Mutating a minibinder against serine acetyltransferase

The target is bacterial serine acetyltransferase: MLLNAKYASGGGIKLISKLKLHNLNNKFGCGISPMTDIEACPEFPHGLYGIFISRYAKIGKGCVIFQQVTIGSNSIKTSGSYGAPVIGDYCYIGSGAKIIGGIRIGNNVRIGANCIVCTDVPDNSTVVLEKARIIPHDYKLDNRFYGNI

The starting minibinder is: SNRERYHRELKDLMRLVVEIMKEANGAEEVEEAYEDFAEALEDSPDDLRVKERAFRRFMRAVRRNDTDGLFDEESFRIARVLFMIAVQAP

Backbone model:
Amino acid sequence: MLLNAKYASGGGIKLISKLKLHNLNNKFGCGISPMTDIEACPEFPHGLYGIFISRYAKIGKGCVIFQQVTIGSNSIKTSGSYGAPVIGDYCYIGSGAKIIGGIRIGNNVRIGANCIVCTDVPDNSTVVLEKARIIPHDYKLDNRFYGNI
Amino acid sequence: SNRERYHRELKDLMRLVVEIMKEANGAEEVEEAYEDFAEALEDSPDDLRVKERAFRRFMRAVRRNDTDGLFDEESFRIARVLFMIAVQAP
């Protein structure tokens, strides 16, 4: 309302755009920076919910990124993986995956859900977690919530 | 729908860009690129690549014709992120 089209300016539109971006990031609980080097818009099959991408990351074309993915910097300067991830083309990043540090993810990589990836991954690879350990019981567990003790 | 709402909000912002550039040389190119993008949203609502191509053409048209320097690089970077979020909101 304060910006009449006749008196609107480039700075005014920039301010409105920043406010909209802030509101969208807050609404989805996501963090997408204008500074991130993204070659082509990724597919987000479930929207941006919980997706955080470092402003210093690089993402190639044709990537698919599911909800709750973090592509994050390692800011520990003495670390062997200091920096932000560089992700190649045509990667499929499963929900909840964490890709952290100055590592290279090659082209055509599939990263399984909830994988924590802190090392380089070569082209044409699949990253998966080890199978969950299942501990069966022959008795009924007490799964009631005891919040006030 | 939420998709239609976010598409409309993005289009409203782009119309403001068209309006402030209507006095510039090449205003017709910017407006035509906007109309092509609006058409892409209506005709190809589920085709991200078609929508992205049309949006990029709009940004190029704005960049090419912004002889007065109304928009800096940060402005275009913000617009791109807004596009990425808005056209894929569930």
């Amino acid at each position: 309302m304060l910006l009449n089209a006749k008196y609107a300016s480039g700075g005014g539109i920039k301010l409105i755009s920043k406010l909209k971006l802030h509101n969208l990031n807050n609404k989805f609980g996501c963090g997408i920076s204008p500074m991130t080097d993204i070659e082509a818009c990724p597919e987000f099959p479930h929207g941006l919910y919980g997706i955080f991408i470092s402003r210093y990351a690089k993402i190639g074309k044709g990537c698919v990124i599911f909800q709750q993915v973090t592509i994050g910097s390692n800011s520990i300067k003495t670390s062997g993986s200091y920096g932000a991830p560089v992700i190649g083309d045509y990667c499929y990043i499963g929900s909840g995956a964490k890709i952290i540090g100055g590592i290279r993810i090659g082209n055509n990589v599939r990263i399984g859900a909830n994988c924590i990836v802190c090392t380089d991954v070569p082209d044409n690879s699949t990253v998966v977690l080890e199978k969950a350990r299942i501990i069966p019981h022959d008795y009924k567990l007490d799964n009631r919530f005891y919040g006030n003790i | 729908s939420n998709r239609e709402r976010y598409h409309r909000e993005l289009k409203d912002l782009m119309r403001l860009v068209v309006e402030i550039m209507k006095e510039a040389n090449g205003a017709e190119e910017v407006e035509e690129a906007y109309e092509d993008f609006a058409e892409a949203l209506e005709d190809s609502p589920d085709d991200l690549r078609v929508k992205e191509r049309a949006f990029r053409r709009f940004m190029r048209a704005v960049r090419r014709n912004d002889t007065d320097g109304l928009f800096d690089e940060e402005s275009f970077r913000i617009a791109r992120v807004l596009f990425m979020i808005a056209v894929q909101a569930p």

All structures and binding effects described here are computed predictions, not experimental measurements.

Trial 1. The starting design is the first template, the best design so far on which each mutation is made. In its helix 3, E52 rests against target A40 and C41 and hydrogen-bonds to the C41 backbone. What does E52→W do?

Result: Predicted binding stays about the same, and the template is kept. Tryptophan lies against the same target residues without the hydrogen bond, so its broad ring may make up for the lost polar contact.

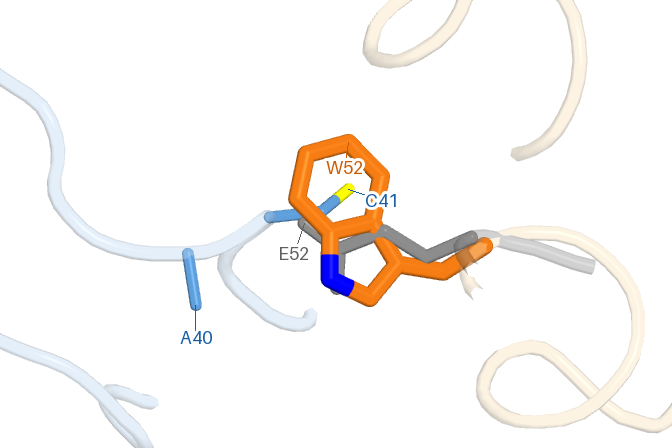
E52→W beside target A40 and C41, with the old side chain gray, the new one orange and target residues blue. Each close-up shows one of several predicted models, with close polar atoms joined by dashes; the description keeps to bonds found in a majority of the models.

Trial 2. Binder A89, in the loop after helix 4, only grazes target F28. How does A89→T fare?

Result: It is expected to make little difference and is not kept. Threonine sits more firmly against target F28, but binder P90 loses touch with that ring, so one contact may simply replace another.

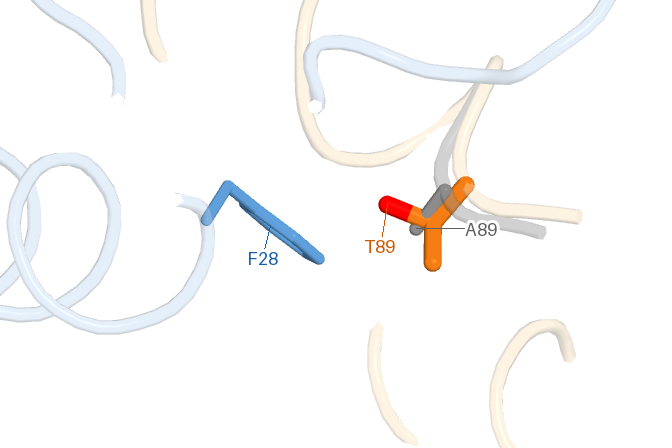
A89→T beside target F28.

Trial 3. In binder helix 4, I85 meets a hydrophobic patch formed by target L24, F28 and L48. What follows from I85→M?

Result: The mutation is predicted to improve binding and enters the template. Methionine keeps target L24 and F28 and trades L48 for N25, while neighboring binder M84 gains contact with target F44. A longer, unbranched side chain probably adapts to this patch better than the stiffer isoleucine while remaining nonpolar.

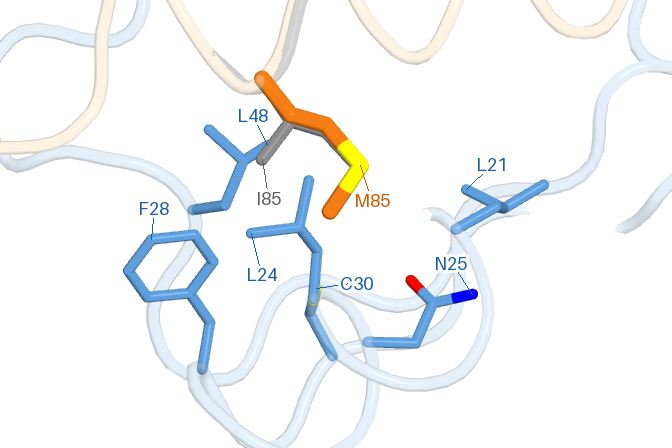
I85→M among target L21, L24, N25, F28 and L48.

Trial 4. Also in binder helix 4, R77 leans on target P34, and F83 on target C41. What happens with R77→L and F83→W together?

Result: The pair is expected to hurt binding greatly, and neither mutation is kept. Leucine touches target P34 and M35, and tryptophan stays on C41. Binder M85 shifts from target F28 to L21 and L48. These contacts do not explain so large a loss, and neither mutation can be singled out.

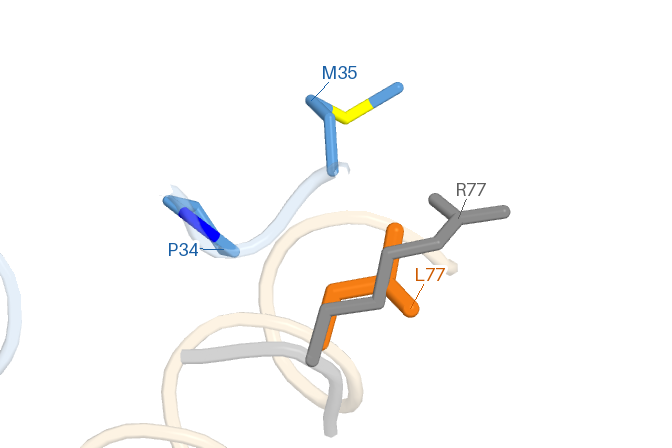
R77→L near target P34 and M35.

Trial 5. Binder R77 touches target P34, and its helix 4 neighbor I78 lies against target S17, K18 and P34. What is the effect of R77→Q with I78→T?

Result: Together they are predicted to impair binding severely, so the template stands. Glutamine retains target P34, threonine exchanges it for L21, and binder R80 loses its hydrogen bond to the target E39 backbone. A smaller, more polar residue at 78 may fill the space poorly, though this trial does not separate the mutations.

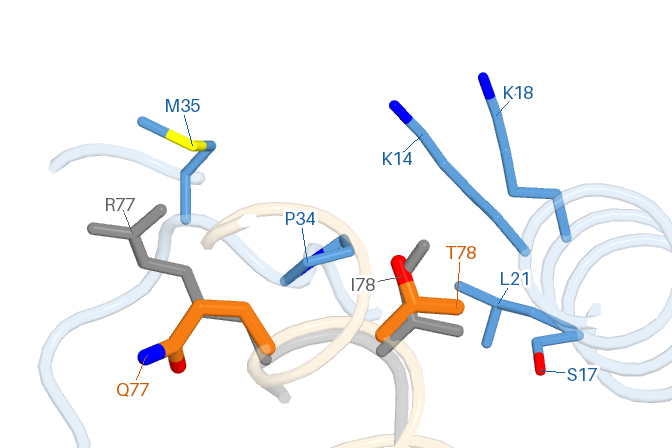
R77→Q and I78→T with target S17, K18, L21 and P34.

Trial 6. Binder Q88, at the end of helix 4, hydrogen-bonds to the backbone of target P42 and F44 and rests on E43 and F44. What does Q88→N do?

Result: Little change in binding is expected, and Q88 stays. The shorter amide gives up target P42 and E43 but still touches F44 and bonds to its backbone, which may be the part of the interaction that matters most.

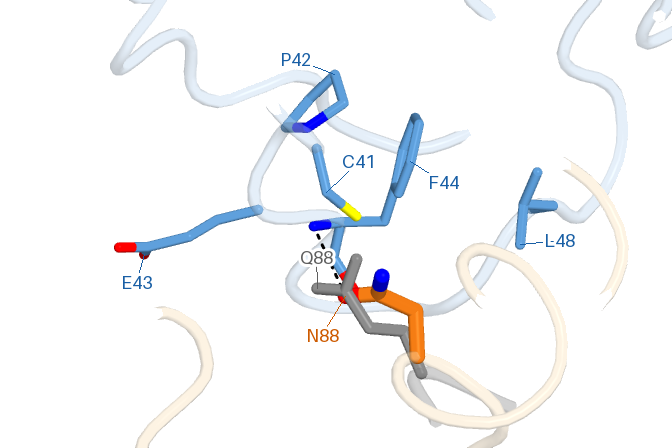
Q88→N beside target P42, E43 and F44.

Trial 7. Midway along binder helix 4, V81 nestles among target L21, I32 and P34. How does V81→I fare?

Result: It is expected to hurt binding and is dropped. Isoleucine keeps only target P34, and a new salt bridge from binder E9 to target K20 does not offset the change. That a larger residue touches less suggests the site has little room for an extra carbon.

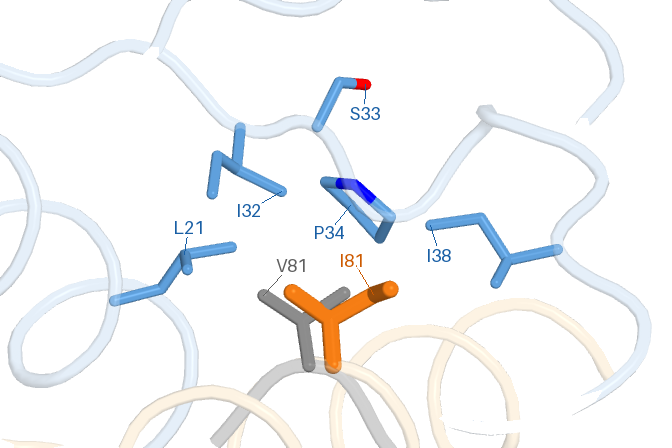
V81→I among target L21, I32 and P34.

Trial 8. In the binder loop before helix 4, D72 lies against target K14 and forms a salt bridge with it. What comes of D72→Q?

Result: The change is predicted to impair binding, so D72 remains. Glutamine hardly reaches target K14, and binder E74 also loses its close packing against that lysine. The likely cause is that a neutral amide cannot supply the charge attraction of a carboxylate.

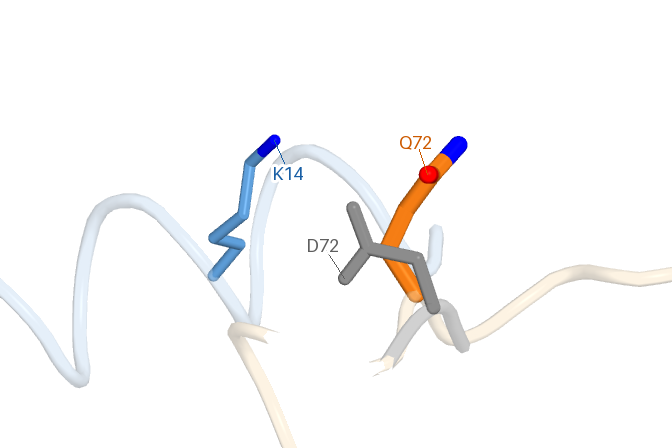
D72→Q beside target K14.

Trial 9. Binder L48, in helix 3, contacts target C41 and E43, while binder loop residue L70 just brushes target G10 and G11. What happens with L48→K and L70→F?

Result: The combination is expected to hurt badly and is discarded. Lysine forms a salt bridge with target E43 but leaves C41, and phenylalanine still only skims the glycines. Binder F83 also loses target C41, and binder Q88 loses target E43. The new charge pair may be poor compensation for packing along this loop, although either mutation could be responsible.

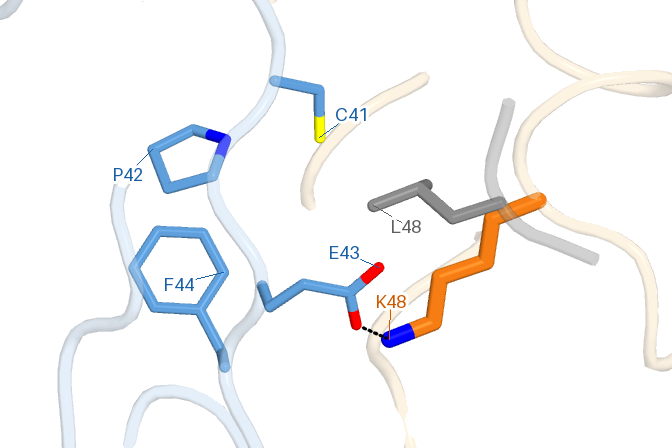
Binder L48→K near target C41, P42, E43 and F44.

Trial 10. The binder's C-terminal residue, P90, rests on target Y49. What does P90→Q do?

Result: This mutation is expected to help and joins M85 in the template. Glutamine hydrogen-bonds to the target P45 backbone and lies along H46 and G47. Binder M85 also gains target L21, I32 and L48 while leaving F28. Unlike proline, glutamine is flexible and can donate hydrogen bonds, which plausibly suits the exposed backbone of this loop.

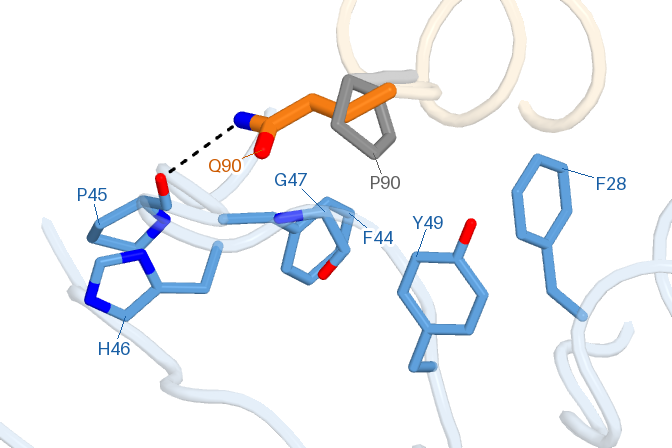
P90→Q with target P45, H46, G47 and Y49.

Trial 11. In binder helix 4, L82 presses against S17, K20 and L21 of a target helix. What is the effect of L82→I?

Result: Binding is predicted to be essentially unchanged, and L82 stays. Isoleucine loses target K20 but holds S17 and L21, so a hydrophobic residue of the same size seems adequate despite its different branching.

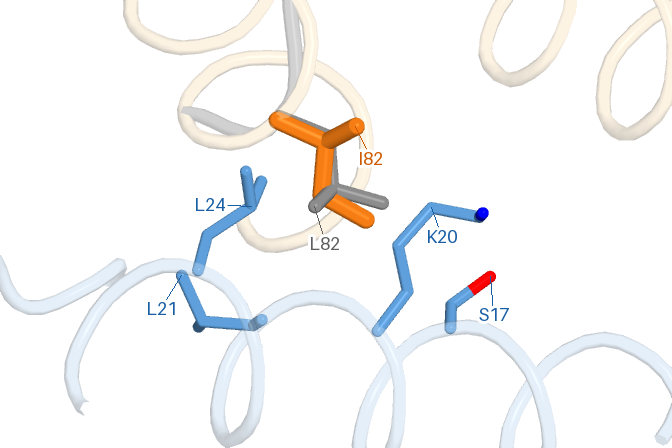
L82→I facing target S17, K20 and L21.

Trial 12. Binder I20, in helix 1, touches target A8, S9 and I13, and binder I78 touches target S17, K18 and P34. How do I20→T and I78→L fare together?

Result: The pair is predicted to improve binding, and both enter the template. Threonine keeps target A8 and S9 but releases I13. Leucine retains the partners of isoleucine and adds target K14. Branching farther from the backbone may let it lie better along the nonpolar stems of the lysines, but neither mutation can take the credit alone.

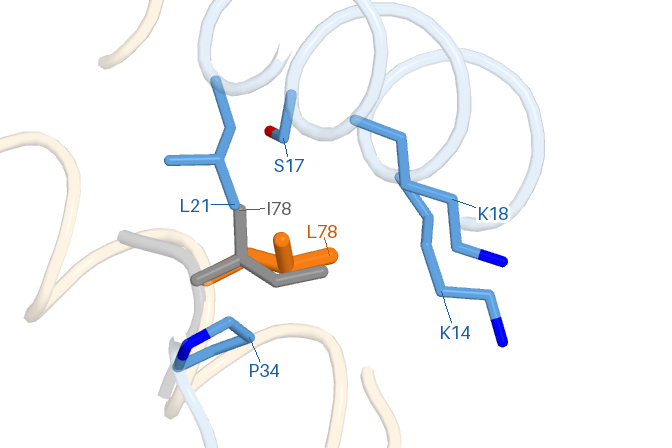
I78→L among target K14, S17, K18 and P34.

Trial 13. Binder M84 extends from helix 4 to target I38, C41, P42 and F44. What follows from M84→V?

Result: Valine is expected to hurt, so methionine is retained. The new side chain touches target C41 and F44 but no longer I38 or P42. It is probably too short to span this largely nonpolar stretch of loop.

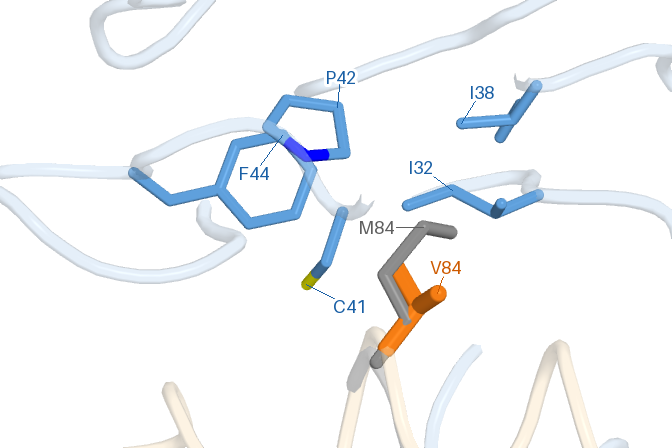
M84→V with target I38, C41, P42 and F44.

Trial 14. Binder T20 now sits against target A8 and S9. What does T20→D do?

Result: The predicted effect is about neutral, and T20 stays. Aspartate leaves both partners and only grazes target G10 and I13, suggesting that threonine's contacts here contribute little.

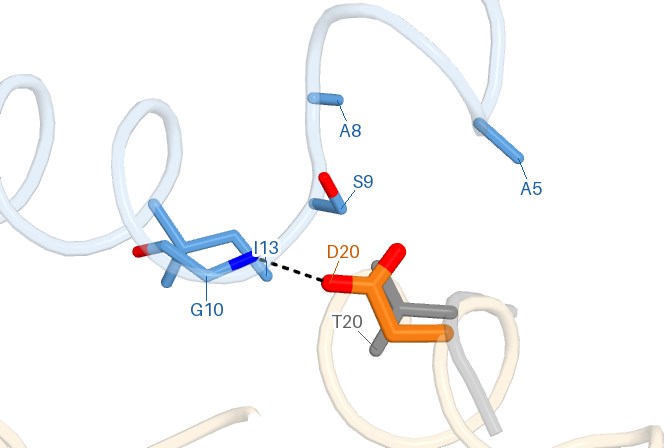
T20→D near target A8, S9, G10 and I13.

Trial 15. Binder L16, in helix 1, meets target L3, A5 and I13, while binder L82 meets target S17, K20 and L21. What happens with L16→I and L82→K?

Result: They are predicted to impair binding greatly and are not kept. The variant cannot be placed reliably on the target, so its contacts are unknown. Lysine would bring a positive charge near target K20 and the hydrophobic L21, a plausible penalty, but the change at binder position 16 may also contribute.

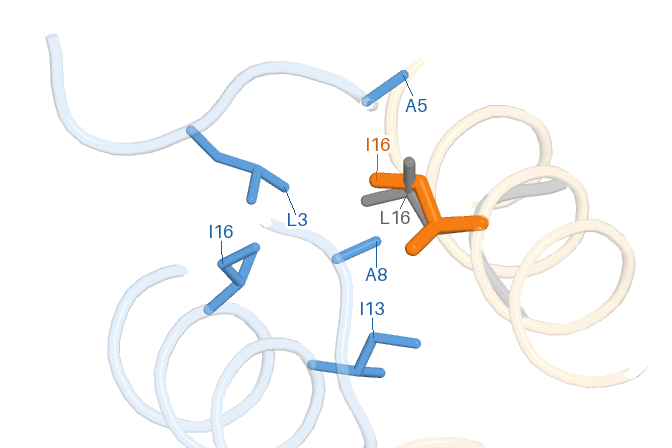
Binder L16→I, laid onto the template's pose, near target L3, A5 and I13.

Trial 16. Binder Q88 still bonds to the backbone of target P42 and F44 and lies against E43 and F44. How does Q88→R fare?

Result: It is expected to hurt severely, and the template is unchanged. Arginine finds no stable partner, even with acidic target E43 nearby, and binder Q90 loses target H46 and G47. Since asparagine is tolerated, the site appears to suit a compact amide that pairs with the backbone better than a long, charged side chain.

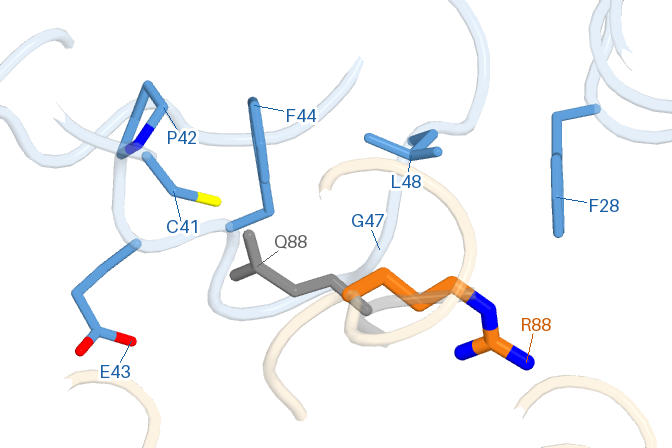
Q88→R near target P42, E43, F44 and G47.

Trial 17. Binder R77 continues to lean on target P34. What is the effect of R77→A?

Result: No real change in binding is predicted, and R77 stays. Alanine still touches target P34, so the charged tip of arginine seems dispensable. This casts suspicion on F83→W and I78→T in trials 4 and 5, though leucine and glutamine at 77 need not behave like alanine.

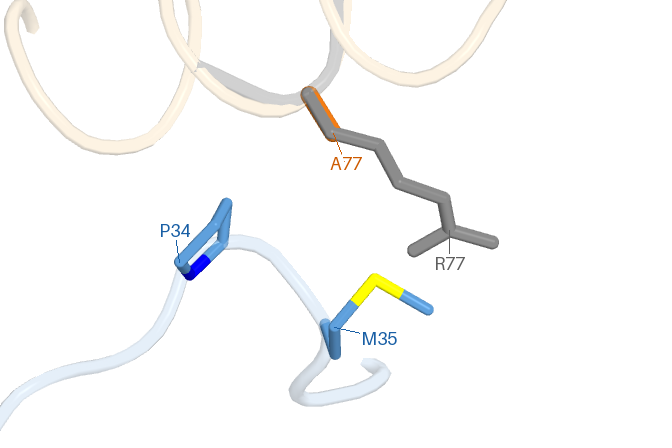
R77→A beside target P34 and M35.

Trial 18. In binder helix 1, L13 rests against target I16. What comes of L13→A?

Result: The mutation is predicted to impair binding and is set aside. Alanine touches target K20 instead, while binder V17 loses target I13 and binder T20 loses target S9. Leucine's bulk may help seat this stretch of helix 1 against the target.

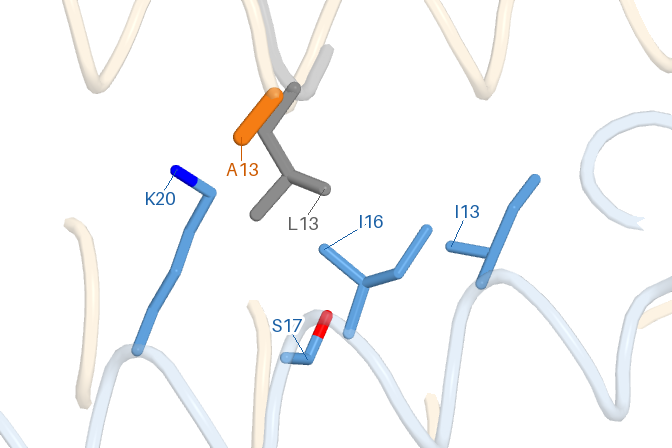
Binder L13→A facing target I13, I16, S17 and K20.

Trial 19. Binder E74, early in helix 4, lies against target K14 and forms salt bridges with K14 and K18. What does E74→V do?

Result: It is expected to hurt greatly, so E74 is kept. Valine still touches target K14, but the salt bridges vanish, and a new hydrogen bond from binder R77 to the target M35 backbone does not compensate. As with binder D72, negative charge seems to be what these lysines reward.

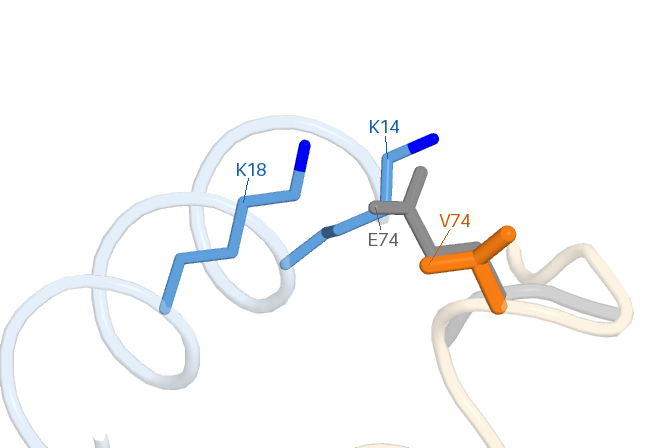
E74→V beside target K14 and K18.

The best design overall is the template from trial 12, carrying I20→T, I78→L, I85→M and P90→Q. Together these are predicted to improve binding greatly over the start, and the interface is modelled with confidence.

Its sequence is: SNRERYHRELKDLMRLVVETMKEANGAEEVEEAYEDFAEALEDSPDDLRVKERAFRRFMRAVRRNDTDGLFDEESFRLARVLFMMAVQAQ

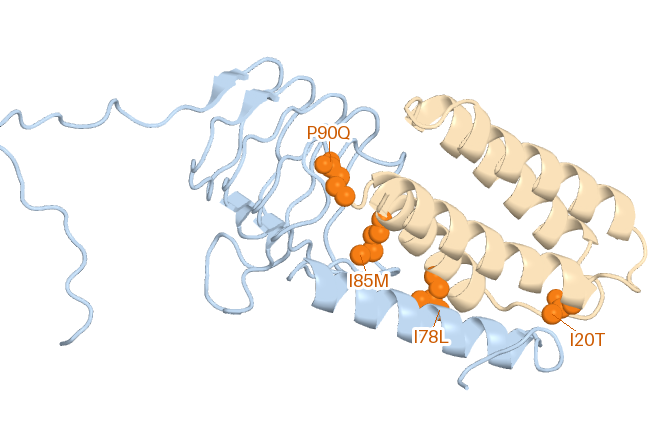
The final complex, with the target pale blue, the binder pale orange and side chains that differ from the start as orange spheres.

The predictions favor a binder whose helix 4 carries the interface with well-fitted nonpolar side chains: valine at 81, leucine or isoleucine at 82, and long, flexible methionines at 84 and 85. Leucine at 78 is favored in combination with threonine at 20, and leucine at 13 adds support from helix 1. At one end of helix 4, they favor acidic residues at 72 and 74, facing target K14 and K18. At the other, they favor glutamine or asparagine at 88 and glutamine at 90, bonding to the target backbone between P42 and P45. Binder positions 20, 52, 77 and 89 tolerate the single mutations tried.

The predictions argue against removing either acid, shortening the side chains at 13 or 84, enlarging valine 81 to isoleucine, or placing arginine at 88. Threonine at 78, lysine at 48 or 82 and tryptophan at 83 also call for caution, though each is tested only alongside another mutation.